# Working through a minibinder for a UPF0102 protein

The surface this binder covers is a helical face of the target, together with neighboring strands, loops and the end of the chain, where nonpolar side chains lie among charged and polar ones. The target is UPF0102 protein H8709_01705 from Eubacteriales, possibly a single domain of it, and the binder is a helical protein of 67 residues.

Target sequence: MSRRDTGRLGEDVCGKVLAAAGYQIVARNYHSRYGEIDLIAQKDGVLAFVEVKARREDSIALPREFVDIKKQRKIIKTALSYLSVTGSPLQPRFDVFEVCLDPSTGKVSGTQHIENAFEAGDIDEIF

Starting binder: MTIAFIVRLYLYLVQDVDSKEDKIELAIELKNAVKKAGISEEELEETFRKMRLMPYYRNYRKALEEQ

Here is the predicted structure of the unmutated complex.
């Protein structure tokens, strides 16, 4: 299964799992000139900007990794762009949705929604 | 609160931007985000003041004037 096919499966599963959990999916593969956000979803006053990470189970189990700093900056800039277009009043949150795949079948073997996986840096320490 | 969050996004992004064009683009994004959220420019300025970040508000205004 190609990396592109794994990414599409992970995003589809993410959308279904979040919808079943009561989220409204408001955008998929949201593009800005700065980058992309895999899913944007809302529930209970929260606007979640979701990065989907799909991995095969035959990968060595590693500690759950945050999105690297370069990717975080692209997501944050794209989120600001989304807010500039929509003006959503909801509380933004940056999430990770992890999807594990069974290497023998290619099917989803597990998922984990990590709320508040990263924030827009520690701005107070900079100033 | 959405105002403070939007300001934090802007501040996080602007400190790594070197080009004049990119600073102007970020300022436009902030202006549009607050306008779309129904936030007045006066409310935005007061948010920067309460955060003790008025020099950054002035830089934001300067960037808008240079587009």
């Amino acid at each position: 299964m190609s990396r592109r096919d794994t990414g599409r499966l992970g995003e589809d599963v993410c959308g279904k799992v979040l919808a079943a959990a009561g989220y409204q999916i408001v955008a998929r593969n949201y593009h800005s000139r700065y980058g992309e956000i895999d899913l944007i979803a809302q529930k209970d006053g929260v606007l979640a900007f979701v990065e989907v990470k799909a991995r095969r189970e035959d990968s060595i189990a590693l500690p759950r990794e945050f999105v690297d700093i370069k990717k975080q900056r692209k997501i944050i800039k794209t989120a600001l762009s989304y807010l500039s277009v929509t003006g959503s009043p909801l509380q933004p949150r940056f999430d990770v949705f992890e999807v594990c795949l069974d290497p023998s079948t290619g099917k989803v073997s597990g998922t984990q929604h990590i709320e508040n996986a990263f924030e827009a840096g520690d701005i107070d320490e900079i100033f | 609160m959405t105002i403070a969050f939007i300001v934090r996004l802007y501040l996080y992004l602007v400190q790594d931007v070197d080009s004049k064009e990119d600073k102007i683009e970020l300022a436009i994004e902030l202006k549009n985000a607050v306008k779309k959220a129904g936030i007045s420019e006066e409310e935005l300025e007061e948010t920067f003041r309460k955060m003790r970040l008025m020099p950054y508000y002035r830089n934001y205004r300067k960037a808008l004037e240079e587009q």

Every structure here is computed, and every statement about binding rests on a prediction for the interface rather than a measurement. Each mutant is built from and compared with the reference, the best design so far. Swaps always refer to binder residues.

## Mutant 1

What happens with Leu9 to Lys in the first helix and Asn32 to Glu in the second?

Prediction: Binding is predicted to weaken greatly, and no reliable pose emerges. Leu9 rests on target Ile76, Leu80 and Phe94, and Asn32 on target Ser84. Burying a charge in that nonpolar patch is the likely cost, though Glu32 may contribute.

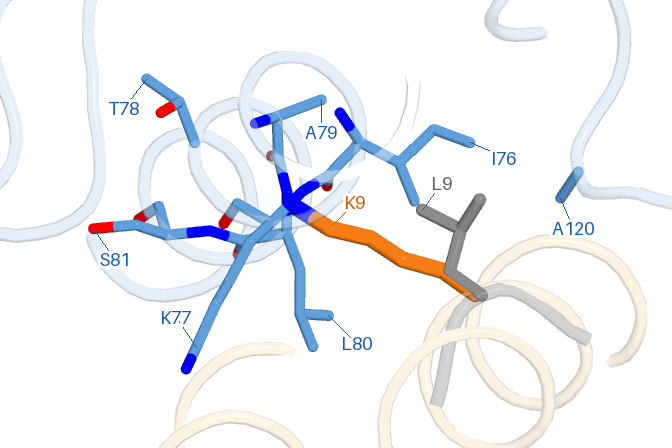
Leu9 to Lys, laid onto the earlier pose near target Ile76 and Leu80, with the old side chain gray, the new one orange and target residues blue. The close-ups each come from a single predicted structure, whose polar contacts are dashed; only those that persist from model to model count as bonds in the text.

## Mutant 2

How do Tyr10 to Phe and Glu25 to Arg fare?

Prediction: The mutant scores far below the reference, with its placement uncertain. Tyr10 has no steady target contact, but Glu25, in the second helix, forms a salt bridge with target Arg33. Reversing that charge probably turns attraction into repulsion.

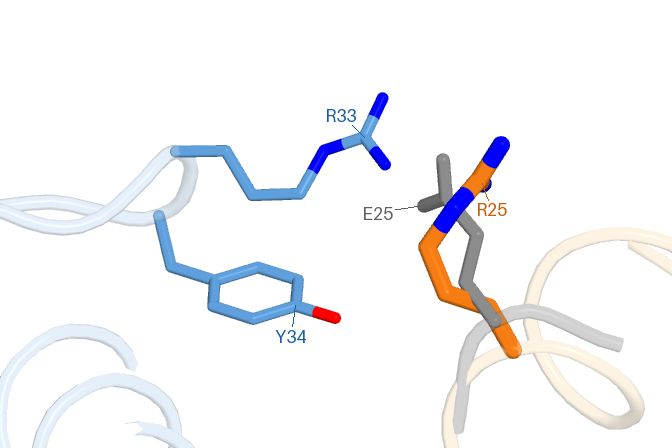
Glu25 to Arg beside target Arg33 and Tyr34.

## Mutant 3

What follows from Tyr12 to Trp with Glu25 to Asp?

Prediction: The pair is computed to be unfavorable. Trp12 keeps the tyrosine's contacts with target Arg73, Ile76, Ala120 and Gly121 and adds Ile69. The shorter Asp25 still touches target Arg33 but loses the salt bridge. Either swap could be responsible, and an added contact evidently guarantees nothing.

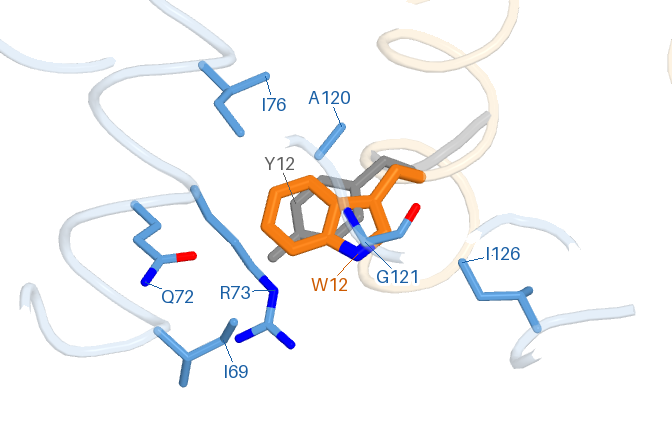
Tyr12 to Trp among target Ile69, Arg73, Ile76 and Ala120.

## Mutant 4

What about Phe5 to Asn and Arg8 to Trp, both in the first helix?

Prediction: These swaps are predicted to be very damaging, leaving no dependable pose. Phe5 lies against target Pro92 and Phe94, a nonpolar surface that a small amide would cover poorly. Tryptophan may also crowd the spot where Arg8 meets target Ile123.

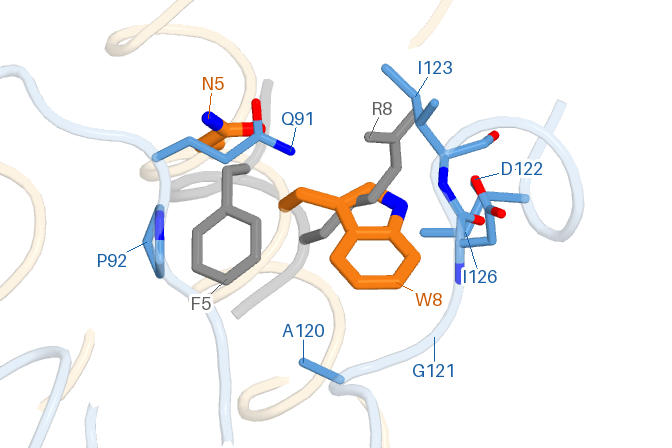
Arg8 to Trp and Phe5 to Asn near target Pro92 and Ile123.

## Mutant 5

How does the binder respond to Arg8 to Lys and Asp16 to Gln?

Prediction: Binding is predicted to strengthen, and this mutant becomes the reference. Lys8 only grazes target Ala120 and Ile123, whereas the arginine rested on Ile123. Gln16 replaces a salt bridge to target Arg73 with a hydrogen bond and still lies against it.

Elsewhere, binder Glu25 gains a salt bridge to target Lys77 and contact with Tyr34, and binder Glu29 pairs with target Arg33. Binder Leu11 and Tyr56 lose target Phe127. The benefit may come from this wider resettling, and neither swap can be credited alone.

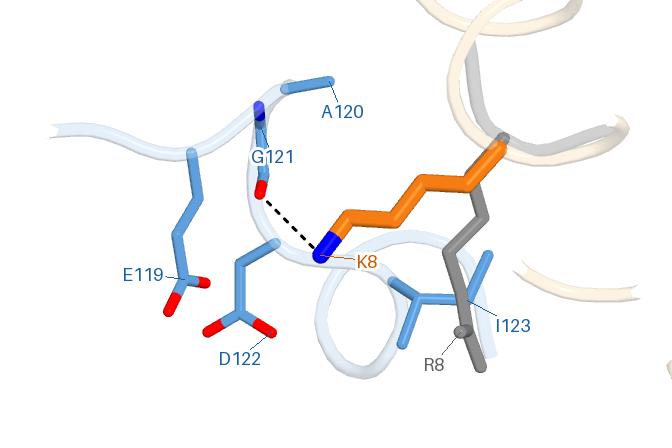
Arg8 to Lys near target Ala120 and Ile123.

## Mutant 6

What do Phe5 to Glu and Tyr12 to Lys do?

Prediction: The computed effect is strongly unfavorable, and no trustworthy complex forms. Both swaps trade a ring for a charge. That presumably strips cover from target Pro92 and Ile76 while placing Lys12 near the positive target Arg73.

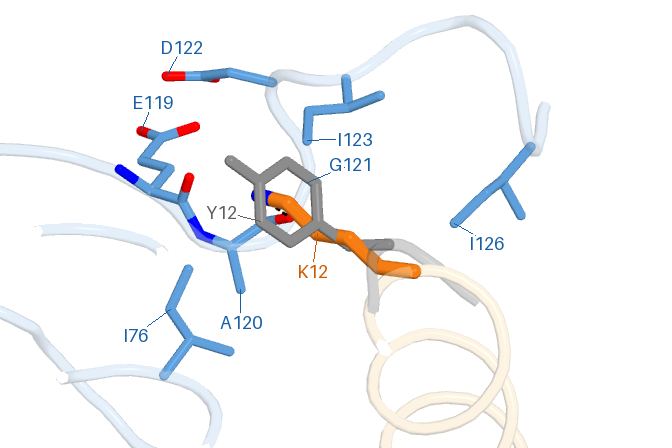
Tyr12 to Lys near target Ile76, Ala120 and Gly121.

## Mutant 7

What comes of Glu29 to Met in the second helix and Glu45 to Lys in the third?

Prediction: The mutant is predicted to bind more tightly and takes over as the reference. Glu29 had a salt bridge to target Arg33 and hydrogen bonds to Tyr34 and Ser84. Met29 gives these up, keeps contact with target Tyr34, Leu80 and Ser81, and adds Lys77, while binder Ala37 loses target Gly87.

A flexible nonpolar chain plausibly suits this site because it costs less to remove from water than a carboxylate. Position 45 has no steady target contact either way, so Met29 is the likelier cause, though it is not tested alone.

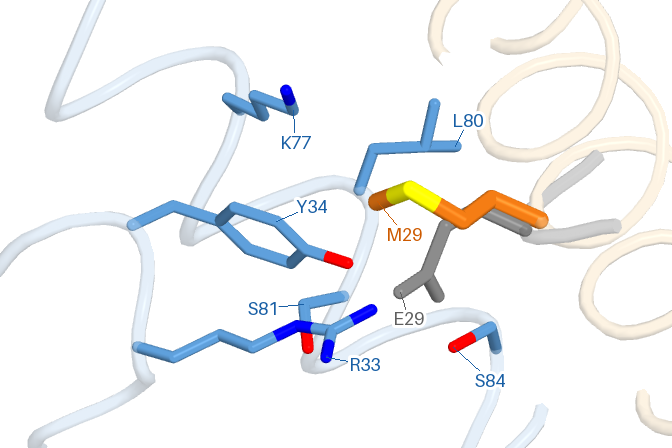
Glu29 to Met among target Tyr34, Lys77, Leu80 and Ser81.

## Mutant 8

Where do Tyr12 to Lys and Met29 to Lys lead?

Prediction: Modelled binding weakens sharply, and the pose becomes unreliable. Tyr12 and Met29 cover target Ile76 and Leu80, respectively. Lysines would probably bring positive charge into those nonpolar contacts, close to target Arg73 and Lys77.

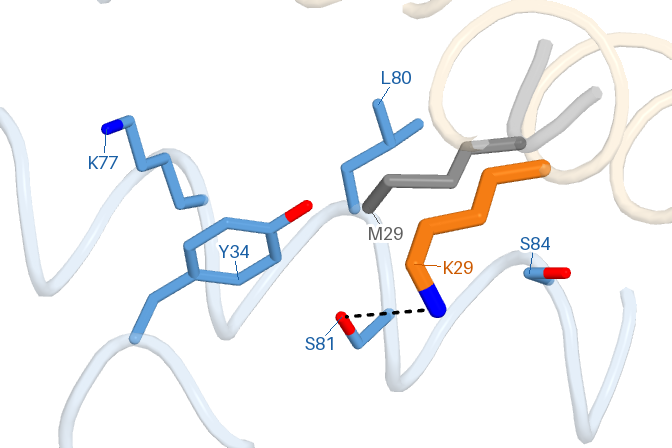
Met29 to Lys near target Tyr34, Lys77 and Leu80.

## Mutant 9

How do Tyr10 to Arg and Gln15 to Tyr compare with the reference?

Prediction: They score far below it, without a credible pose. Tyr10 merely brushes target Leu80, and Gln15 target Ile126, so these contacts do not explain so large a loss.

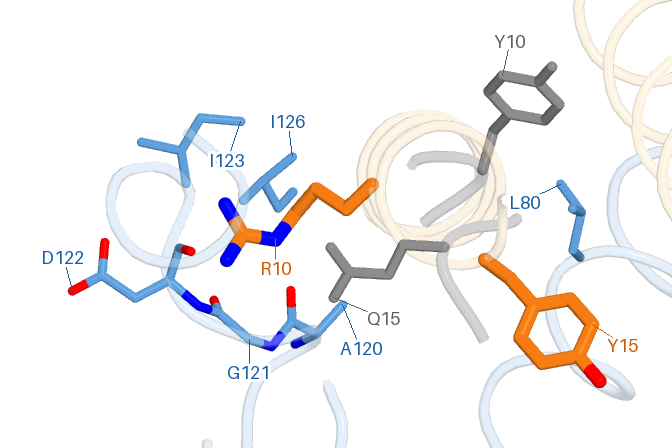
Tyr10 to Arg and Gln15 to Tyr, laid onto the earlier pose near target Leu80 and Ile126.

## Mutant 10

What is the effect of Leu11 to Tyr with Glu25 to Asp?

Prediction: The pair is predicted to be tolerated, with no clear gain, so the reference stays. Tyr11 loses the leucine's faint contact with target Ile126. Asp25 lets go of target Lys77 and Tyr34 but this time keeps the salt bridge to Arg33, suggesting that either acid can serve here.

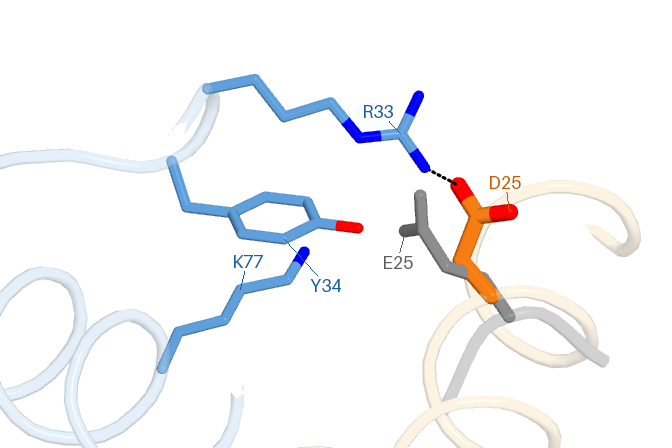
Glu25 to Asp beside target Arg33, Tyr34 and Lys77.

## Mutant 11

What happens with Leu9 to Arg and, in the fourth helix, Leu53 to Phe?

Prediction: The mutant is expected to bind much more weakly and finds no convincing pose. Leu9 meets target Phe94, and Leu53 target Phe127. As in mutant 1, a charge at position 9 is the main suspect, though the bulkier Phe53 may add to the loss.

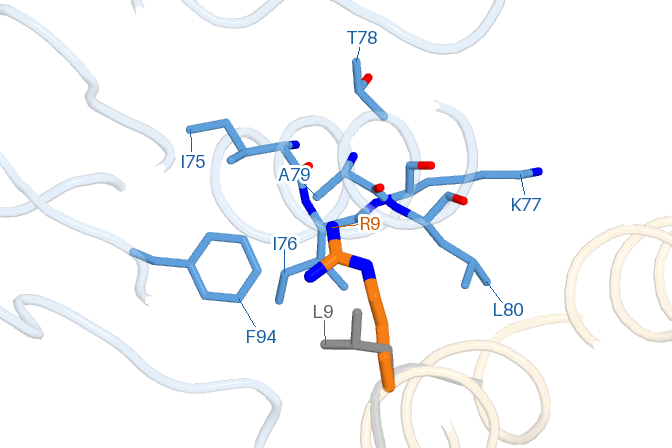
Leu9 to Arg, laid onto the earlier pose near target Ile76, Leu80 and Phe94.

## Mutant 12

How do Met29 to Phe and Asn32 to Phe fare in the second helix?

Prediction: They are computed to be highly unfavorable, with no secure placement. Met29 fits between target Tyr34, Lys77, Leu80 and Ser81, and Asn32 sits against target Ser84. Rigid rings may be too bulky for this close approach between helices.

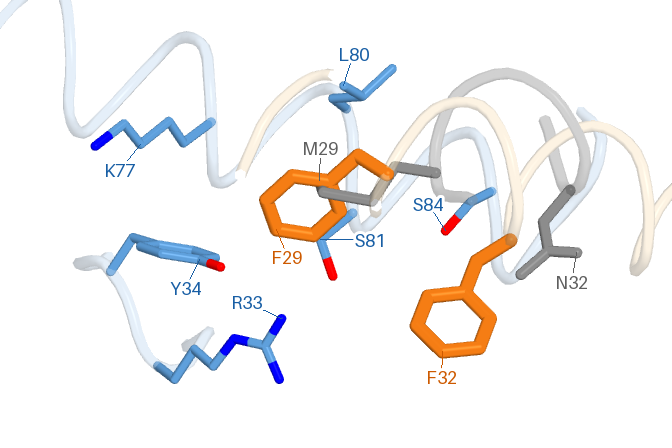
Met29 to Phe and Asn32 to Phe near target Tyr34, Leu80 and Ser84.

## Mutant 13

What follows from Leu13 to Trp and Lys36 to Thr?

Prediction: Predicted binding weakens severely, and the pose is in doubt. Leu13 nestles against target Ile76, Lys77 and Leu80, where tryptophan may not fit. The short, branched threonine might also miss the lysine's contacts with target Val85 and Gly87.

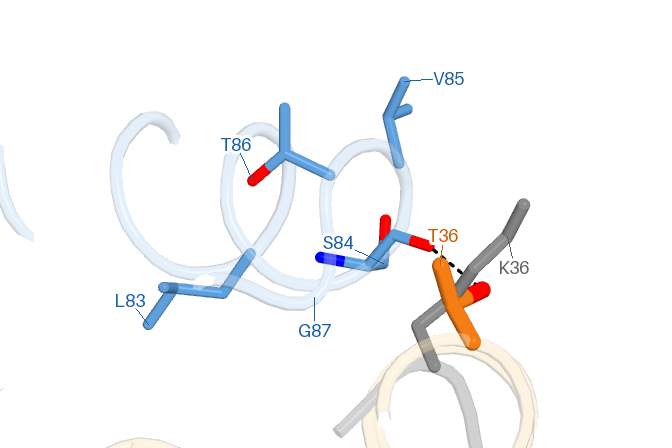
Lys36 to Thr near target Val85 and Gly87.

## Mutant 14

What about Leu9 to Val together with Leu26 to Glu?

Prediction: This mutant scores far below the reference and lacks a reliable pose. Valine may be too short to reach target Phe94 as Leu9 does. Leu26 hardly touches target Lys77, so a charge there might instead disturb the binder's own packing.

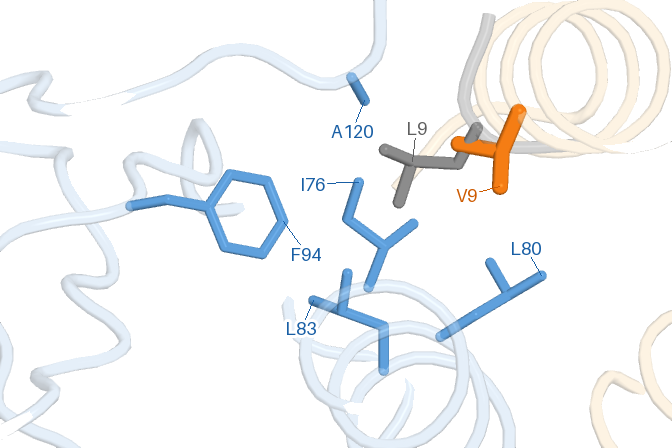
Leu9 to Val near target Ile76, Leu80 and Phe94.

## Mutant 15

What do Met1 to Gln and Ile6 to Trp do at the start of the chain?

Prediction: Computed binding is essentially unchanged, and the reference stands. Both residues at position 1 just skim target Gln91. Ile6 brushes target Leu80, whereas Trp6 rests on Leu83 and Gly87, and binder Thr2 and Ala37 gain target Pro89 and Gly87, respectively. This edge seems to have room for a ring without rewarding it.

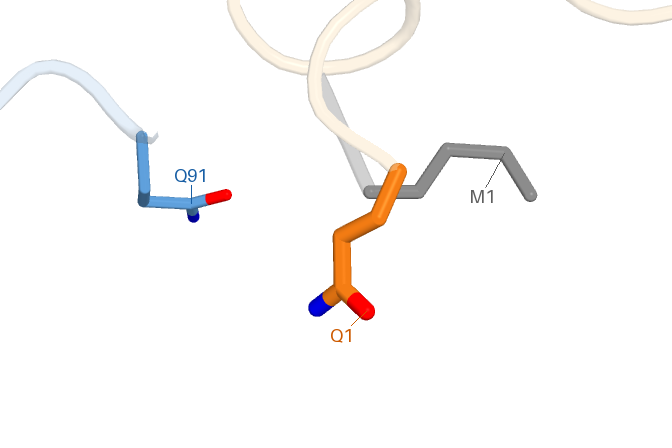
Met1 to Gln beside target Gln91.

## Mutant 16

How does the binder take Lys36 to Leu and Tyr56 to Val?

Prediction: The swaps are predicted to be neutral and are not kept. Leu36 preserves the contacts with target Val85 and Gly87, suggesting that they depend on carbon atoms more than charge. Position 56 has no steady target contact before or after, and binder Met29 trades target Lys77 for Ser84.

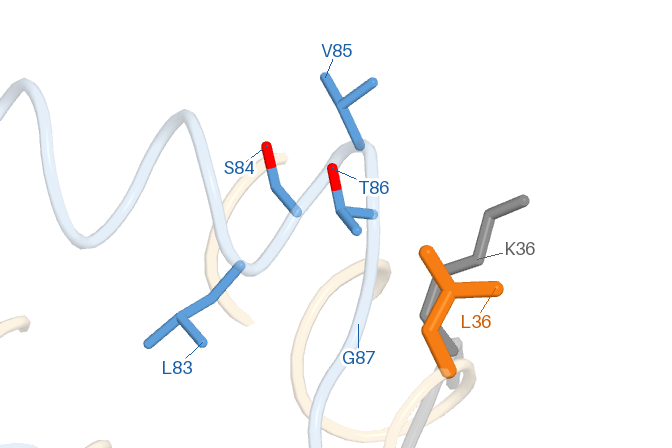
Lys36 to Leu near target Val85 and Gly87.

## Mutant 17

What comes of Thr2 to Asp and Leu9 to Ile?

Prediction: The pair is predicted to be advantageous and becomes the reference. Thr2 only grazes target Gln91, while Asp2 forms a hydrogen bond to it involving the backbone. Ile9 reaches target Ile76, Leu80 and Phe94, where the leucine in the previous reference meets only Phe94. Binder Ile6 settles onto target Leu80, and binder Met29 loses target Lys77.

Isoleucine keeps leucine's size and nonpolar character, and its different branching may fit better, although Asp2 could share the credit.

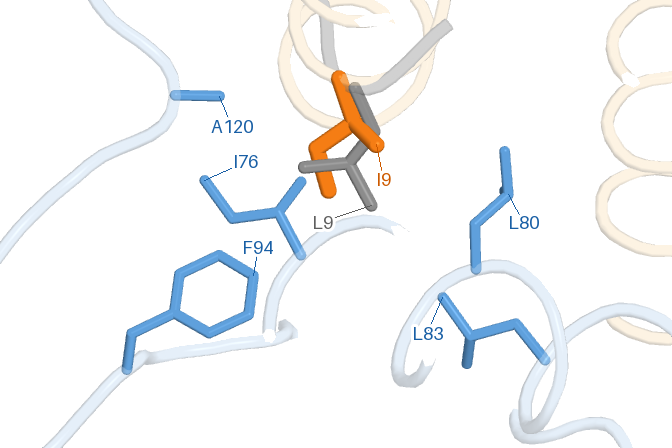
Leu9 to Ile among target Ile76, Leu80 and Phe94.

## Mutant 18

What is the effect of Met1 to Gln with Asn32 to Tyr?

Prediction: Binding is predicted to weaken, so the reference is retained. Met1 now lies on target Pro89, Leu90 and Pro92, with a backbone hydrogen bond to Pro89, whereas Gln1 only skims Pro89 and Gln91. Tyr32 keeps the contact with target Ser84. Binder Ile9 gains target Pro92, but binder Asp2, Phe5 and Ile6 lose target Gln91, Phe94 and Leu80, respectively.

Gln1 may cost more than in mutant 15 because the methionine is now engaged, though Tyr32 could also be responsible.

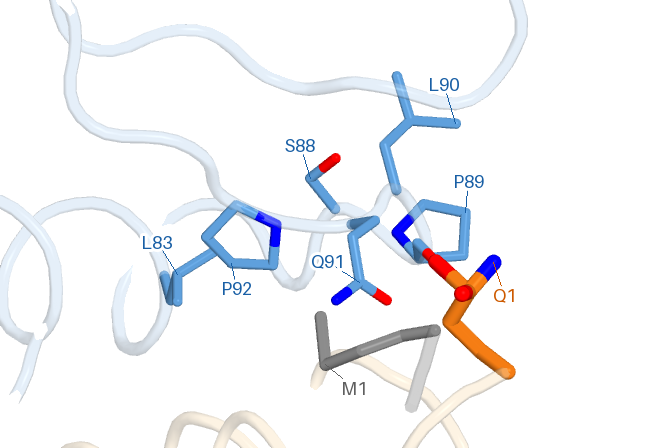
Met1 to Gln near target Pro89, Leu90, Gln91 and Pro92.

## The resulting design

Mutant 17 is the best overall. It carries Thr2 to Asp, Arg8 to Lys, Leu9 to Ile, Asp16 to Gln, Glu29 to Met and Glu45 to Lys. It scores far above the starting binder, and its interface is predicted with confidence.

Final binder: MDIAFIVKIYLYLVQQVDSKEDKIELAIMLKNAVKKAGISEEELKETFRKMRLMPYYRNYRKALEEQ

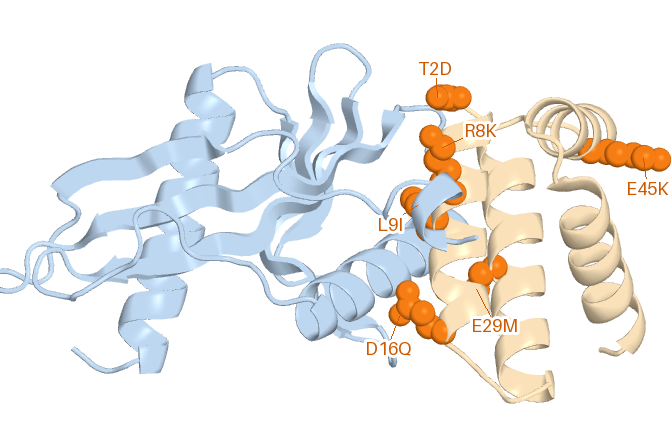
The final complex, with the target pale blue, the binder pale orange and side chains that differ from the start as orange spheres.

## What this target wants

Because the swaps come in pairs, preferences at single positions are inferences. The predictions favor a nonpolar center on the binder's first helix: Phe5 on target Pro92 and Phe94, Ile9 on target Ile76, Leu80 and Phe94, Tyr12 on target Arg73 and Ile76, and Leu13 on target Ile76, Lys77 and Leu80. On the second helix they favor a flexible Met29 against target Tyr34 and Leu80.

Around this center, they favor an acid at binder position 25 for target Arg33, Gln16 hydrogen bonding to target Arg73, and Met1 and Asp2 along target Pro89 to Pro92. Binder positions 6, 11, 36 and 56 appear more forgiving.

The predictions argue against charges at binder positions 5, 9 and 12, positive charge at 25 or 29, a shorter side chain at 9, and large rings at 13, 29 or 32.